# Nanobody mutations against a Niastella DUF5666 domain-containing protein

Target, a DUF5666 domain-containing protein from Niastella: MAKSAKKAKPKPKPSIKTKGETVKPQALTASSLVATEAPHSQQVNIAFTFTGGLGQATAVLFRRGVLINMQSVSNSGNINFSNVQTGDVVAVNGVCAGKAVVAINTDTVPDSPEEFTAGLIIASYLIK

Starting nanobody binder, numbered sequentially along the chain: EVQLVESGGGLVQAGGSLRLSCVASGITFYIDKLAWYRQPPGNERDWVATIKNTKERYADSVKGRFTVSRDNAKNTLYLQMNSLEPEDTATYYCWDFDQFIWGQGTLVTVSS

Structure prediction before any mutation:
């Protein structure tokens, strides 16, 4: 099995007290599947890196125009959404005093990573 | 349990080249999306390059000088760094987007 979402309880949160780090990802594995492999859910991780200054960002998961989930980071960190489906959209809104990079682990349109110069971060990523 | 181990860092003069390696051990993965990041002294970690399947993407600051590649038979990710500049001095880390893990890092120092 190529996709292993054995996301148990790894280091689920940032271990440091520095604000802005959202995630120490937790690892867990799935196994059985597929109603056919099917329209199954997938894990989507959005990694934010801010350099040359502070930043904040929110990722919002939409499915057919309906908000399904949202999370934010203060400074560099990761946002993880479970149960994401092909066709969902991750909307990213934020600000950065320096450079920001948004990187998503799955295939998206437009491709990631994407770099943003100081100012507003506004992007939408279709999950393929 | 998966571990990423970077190696290949060291001291190199400006204009020189260096190749970094990142070996993934533990459970074998179909390497999906892997990246190199770097952390300059006193600064935050910054993205360098990403590879997914055969598609490579690079930060603007390294385009044309660095090349990312991988050898799936060895579970190894590479970063070939050419035309190194003092600003490339940093600890380089590999990152596995699927497992959300970092390696321990390998220090690259570029002297003028």

All structures and mutation effects described here come from computer predictions, not from measurements.

## Side chains of CDR2 and CDR3

Q: The binder's K52 (CDR2) forms a salt bridge with target D107, and its F97 (CDR3) rests against target A103, I104 and N105. For predicted binding, is K52->H + F97->E an upgrade or a downgrade?

A: A large downgrade, with no reliable placement on the target. Mostly neutral histidine may give up the salt bridge, and glutamate puts a charge on an uncharged patch, but either mutation could be responsible. The starting design remains the current lead.

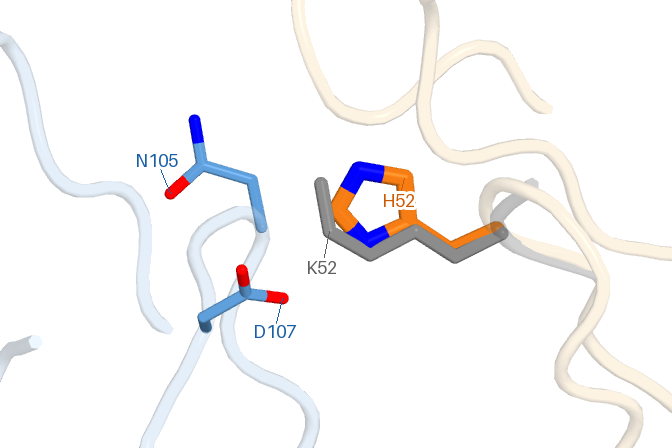
K52->H near target N105 and D107, overlaid on the earlier pose, with the old side chain gray, the new one orange and target residues blue. The close-ups each come from a single predicted structure, whose polar contacts are dashed; the text follows the consensus of the predictions, so the two can differ.

Q: The binder's R57 (CDR2) lies along target D111, S112 and P113, hydrogen bonding to the backbone of the last two. Would R57->G be expected to strengthen the grip?

A: No, the predicted grip is far weaker, and no dependable complex emerges. Glycine has no side chain to reach this target loop, which probably removes an anchor.

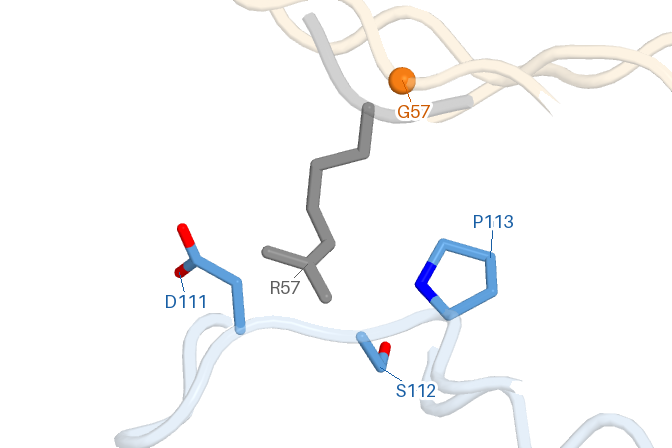
R57->G beside target D111, S112 and P113.

Q: The binder's T50 (CDR2) touches target P113, while F97 covers target A103 to N105. Does T50->W + F97->Q make the modelled binder stickier?

A: Yes, stickier in the prediction, and this variant becomes the current lead. The pose shifts, with W50 contacting target A103 as well as P113. Q97 hydrogen bonds to the side chain of target N45 and the backbone of N45 and A103.

Elsewhere in the binder, K52 takes over from K33 in bonding to the backbone of target I104, D98 gains a bond to target N105, and K33 loses one to target S112. A broad ring plausibly suits the nonpolar alanine and proline, and an amide the polar groups nearby, though neither mutation can be credited alone.

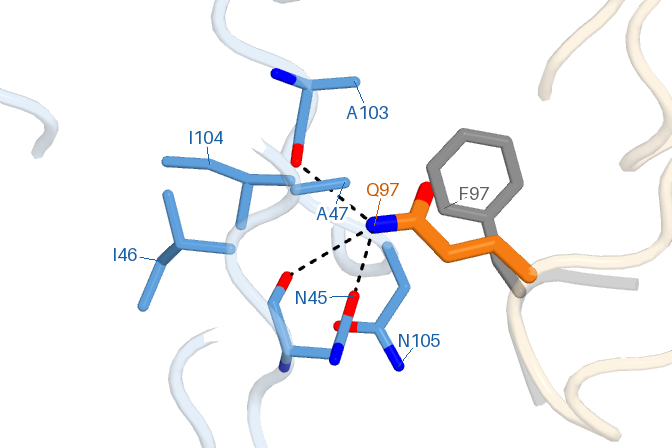
F97->Q among target N45, I46, A47, A103, I104 and N105.

## CDR2 and the target loop from D107 to P113

Q: The binder's R57 now touches target P113 and bonds to its backbone, and D98 (CDR3) hydrogen bonds to target N105. How would you characterise the predicted impact of R57->K + D98->N on the bound state?

A: The modelled bound state is destabilised, so the pair is dropped. K57 only grazes target P113 and E114, and N98 only grazes target N105. The binder's K52 also loses its bonds to the backbone of target I104 and T106. Lost hydrogen bonds may explain the decline, but the two mutations cannot be separated here.

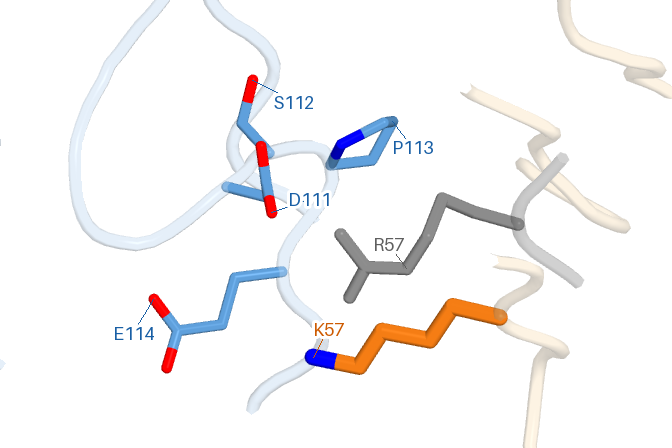
R57->K near target D111, S112, P113 and E114.

Q: The current lead still has R57 bonded to the backbone of target P113. For predicted binding, is R57->S an upgrade or a downgrade?

A: A steep downgrade, leaving the binder's position uncertain. Serine can donate a hydrogen bond, but it is uncharged and probably too short to reach the target backbone.

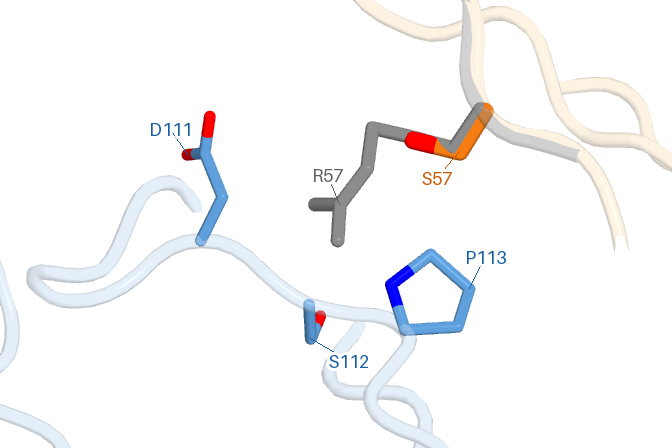
R57->S overlaid on the earlier pose, with target D111, S112 and P113.

Q: The binder's N53 (CDR2) just brushes target D107. Would N53->G strengthen the computed grip?

A: No, the computed grip weakens greatly. G53 has no consistent target contact, and the binder's Q97 loses its packing against target N45. Such small contact changes do not explain so large a drop; glycine may make CDR2 too flexible.

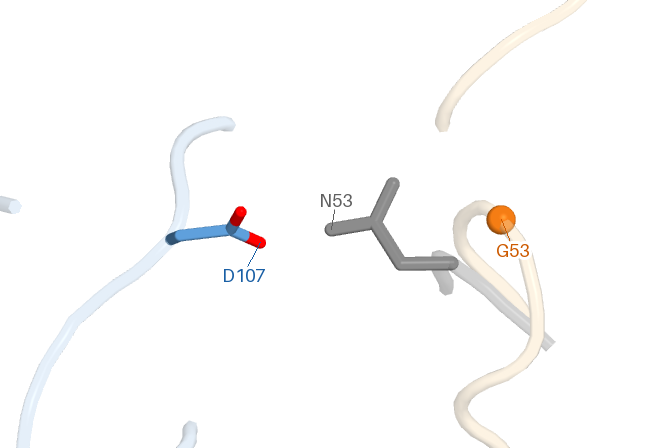
N53->G next to target D107.

Q: The binder's K55 (CDR2) forms a salt bridge with target D111. Is K55->Y predicted to make the binder stickier?

A: No, it is predicted to be much less sticky, with no trustworthy binding position. Tyrosine is bulky and neutral, so it likely cannot replace a positive charge facing this acidic loop.

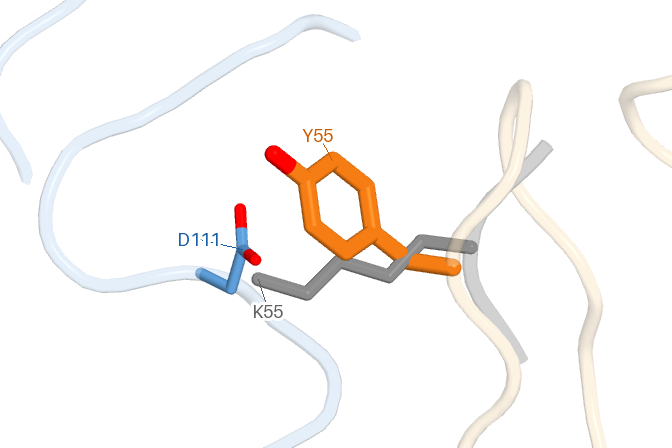
K55->Y overlaid on the earlier pose, beside target D111.

## CDR3 and the end of CDR2

Q: The binder's Q97 hydrogen bonds to target N45 and A103, and F100 (CDR3) leans on target N45 and N78. What is the predicted impact of Q97->E + F100->M on the bound state?

A: The modelled bound state is severely destabilised, and no convincing complex forms. Glutamate has glutamine's shape but, when charged, cannot donate hydrogen bonds to backbone carbonyls. That is a plausible cause, although M100 may contribute.

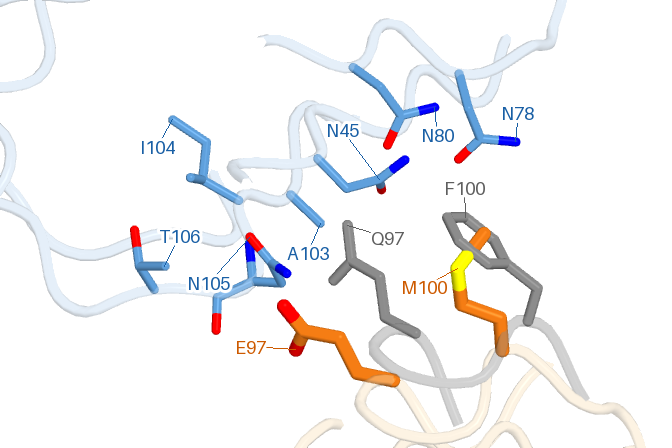
Q97->E + F100->M overlaid on the earlier pose, with target N45, N78, N80 and A103 to T106.

Q: The binder's Q97 links target N45 and A103 and also touches target N105. For predicted binding, is Q97->T an upgrade or a downgrade?

A: A major downgrade. The pose moves, and T97 makes only a hydrogen bond through its backbone to target N78. Being polar seems insufficient here: the position probably needs glutamine's reach and its amide.

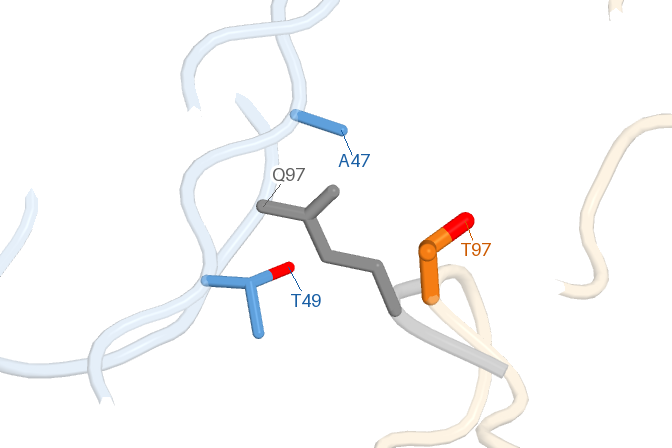
Q97->T near target A47 and T49, with the old binder overlaid on the new pose.

Q: The binder's A59 (CDR2) makes only glancing contact with target E115. Would A59->Y be expected to strengthen the grip?

A: No, the predicted grip weakens. Y59 does settle against target E115, and the binder's K52 and R57 gain polar contacts. However, the binder's framework residues Y37, D46 and W47 lose their packing against target T49, T51 and V101, respectively. The large ring may nudge the framework away from these strands.

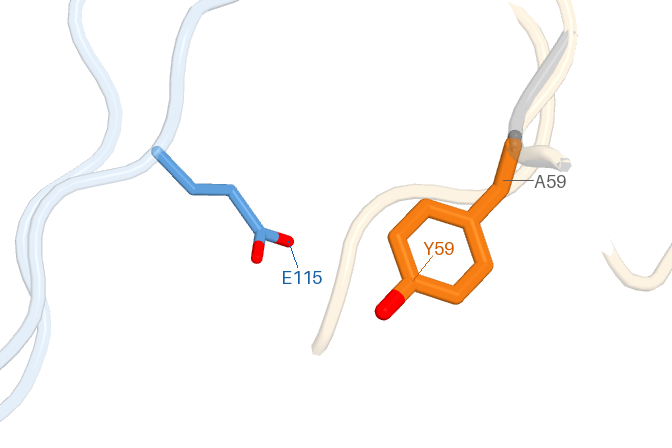
A59->Y beside target E115, with the old binder overlaid on the new pose.

Q: The binder's F100 sits against target N45 and N78. Does F100->Q make the modelled binder stickier?

A: Yes, it is predicted to be stickier, and Q100 is carried into the current lead. As the pose shifts, Q100 hydrogen bonds to target N78, and the binder's R57 regains a bond to the backbone of target S112. An amide probably suits the two asparagines better than a nonpolar ring does.

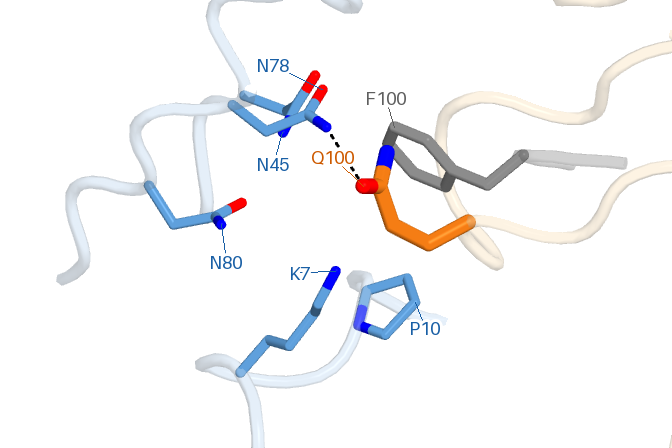
F100->Q with target K7, P10, N45, N78 and N80.

## CDR2 and the target backbone

Q: The binder's K52 now touches target T106 and hydrogen bonds to target S112 and the backbone of I104 and T106. How would you characterise the predicted impact of K52->I on the bound state?

A: The modelled bound state is strongly destabilised. The binder adopts a different pose, with I52 against target N105. A branched hydrocarbon has neither lysine's charge nor its hydrogen bonding, so it probably fits this polar site poorly.

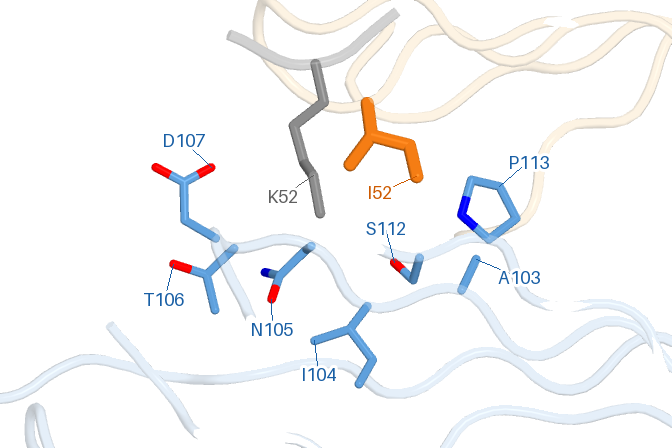
K52->I among target A103 to D107, S112 and P113.

Q: The current lead keeps K52 and its bonds to target I104, T106 and S112. For predicted binding, is K52->P an upgrade or a downgrade?

A: A large downgrade. The binder again sits differently, with P52 touching target N105. Proline likewise lacks a long, charged side chain, and its rigid ring may also distort CDR2.

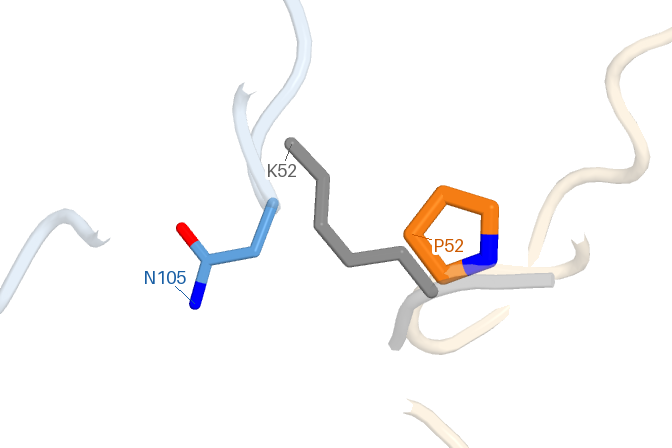
K52->P near target N105, with the old binder overlaid on the new pose.

Q: The binder's R57 rests on target P113 and bonds to the backbone of target S112 and P113. Would R57->K alone strengthen the computed grip?

A: Yes, it strengthens predicted binding, and K57 joins the current lead. After a shift in pose, K57 bonds to the backbone of target D111 and P113, while the binder's Q100 loses its bond to target N78. Lysine remains a long, positive hydrogen bond donor, though the contacts do not show why it beats arginine. The earlier decline with R57->K + D98->N may reflect N98, or the different background with F100 still present.

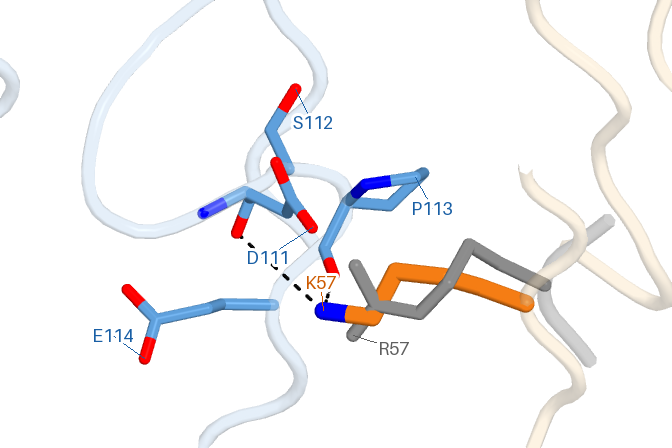
R57->K with target D111, S112, P113 and E114.

## CDR1 and the neighbouring loops

Q: The binder's K33 (CDR1) hydrogen bonds to the backbone of target N105. Is K33->S predicted to make the binder stickier?

A: Yes, stickier in the prediction, so the current lead takes on S33. Serine keeps the backbone bond and also nestles against target N105. The binder's K55 gains a salt bridge to target D107, although K52 loses its bonds to the backbone of target I104 and T106. A small donor may let CDR1 fit more closely here.

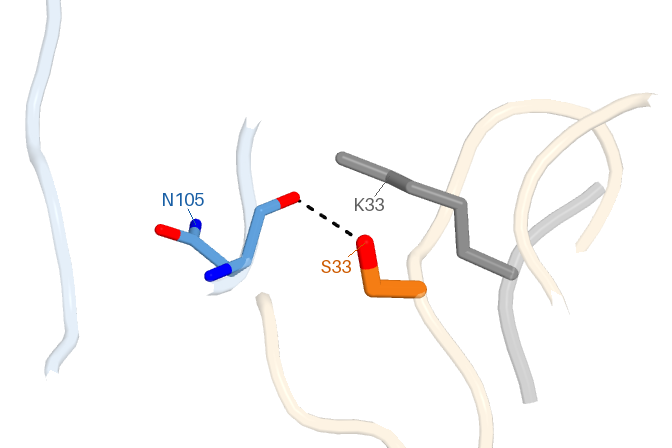
K33->S beside target N105.

Q: The binder's K57 touches target P113 and bonds to its backbone. What is the predicted impact of K57->M on the bound state?

A: The modelled bound state is greatly destabilised. M57 still touches target P113 but makes no hydrogen bond. The binder also loses the S33 bond to target N105 and the K55 salt bridge to target D107, despite a new bond from Y37 to target T49. Methionine is about as long as lysine, which suggests that the charged donor tip matters as well as reach.

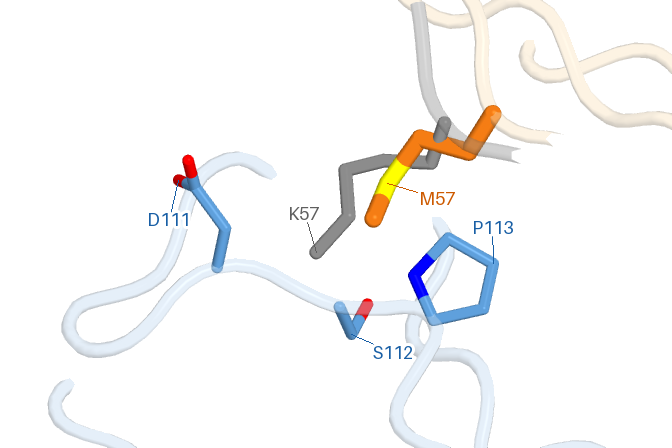
K57->M near target D111, S112 and P113.

Q: The binder's S33 fits against target N105 and bonds to its backbone, while Q100 only skims target N45 and N78. For predicted binding, is S33->G + Q100->L an upgrade or a downgrade?

A: A downgrade, and the pair is not kept. The pose shifts, G33 has no stable target contact, and L100 lightly touches target N45, N78 and N80. Losing the serine hydroxyl or placing a nonpolar group among asparagines could each be the cause.

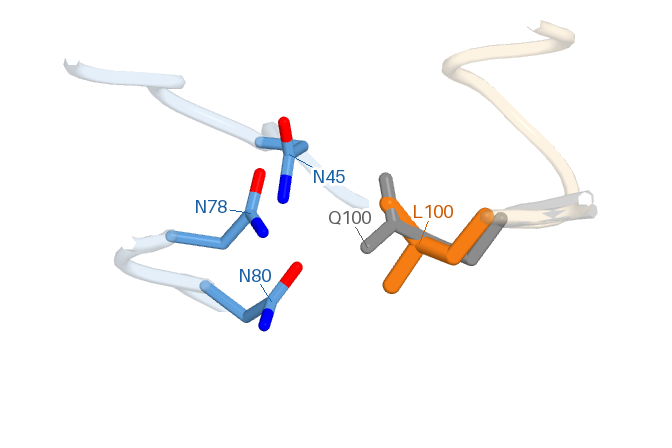
Q100->L with target N45, N78 and N80.

## What the target wants from a binder

The best design carries K33->S + T50->W + R57->K + F97->Q + F100->Q. Its interface is confidently modelled, and it is predicted to bind far better than the starting design.

Its sequence: EVQLVESGGGLVQAGGSLRLSCVASGITFYIDSLAWYRQPPGNERDWVAWIKNTKEKYADSVKGRFTVSRDNAKNTLYLQMNSLEPEDTATYYCWDQDQQIWGQGTLVTVSS

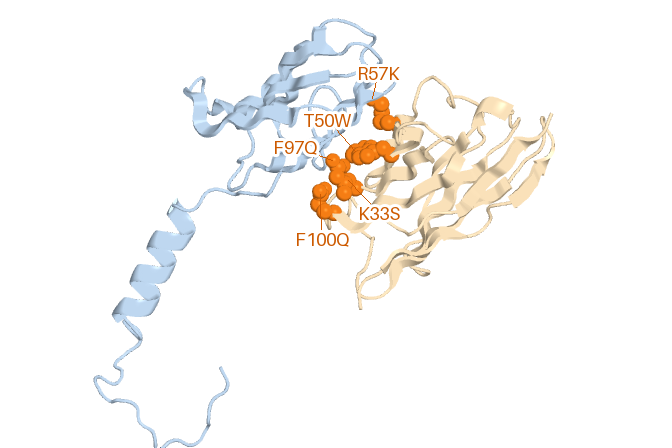
The final complex, with the target pale blue, the binder pale orange and side chains that differ from the start as orange spheres.

The predictions favor long, positive CDR2 side chains along the target loops from T106 to P113. The binder's K52 touches target T106, K55 pairs with target D107 and D111, and K57 bonds to the backbone of target P113, where arginine serves somewhat less well.

Around target N45, N78, A103 and N105, they favor polar binder residues: a small serine at 33, glutamine at 97 and 100, and probably aspartate at 98.

The binder's aromatic rings cover less polar surface, with W47 on target V101 and P113, W50 on P113, W95 on A47 and Y37 on T49. Its D46 adds a salt bridge to target K99. None of these was tested alone.

The predictions argue against uncharged replacements at binder positions 52, 55 and 57, glycine at 53, threonine at 97 and a bulky ring at 59. Glutamate at 97 is also suspect, though it appears only alongside other mutations.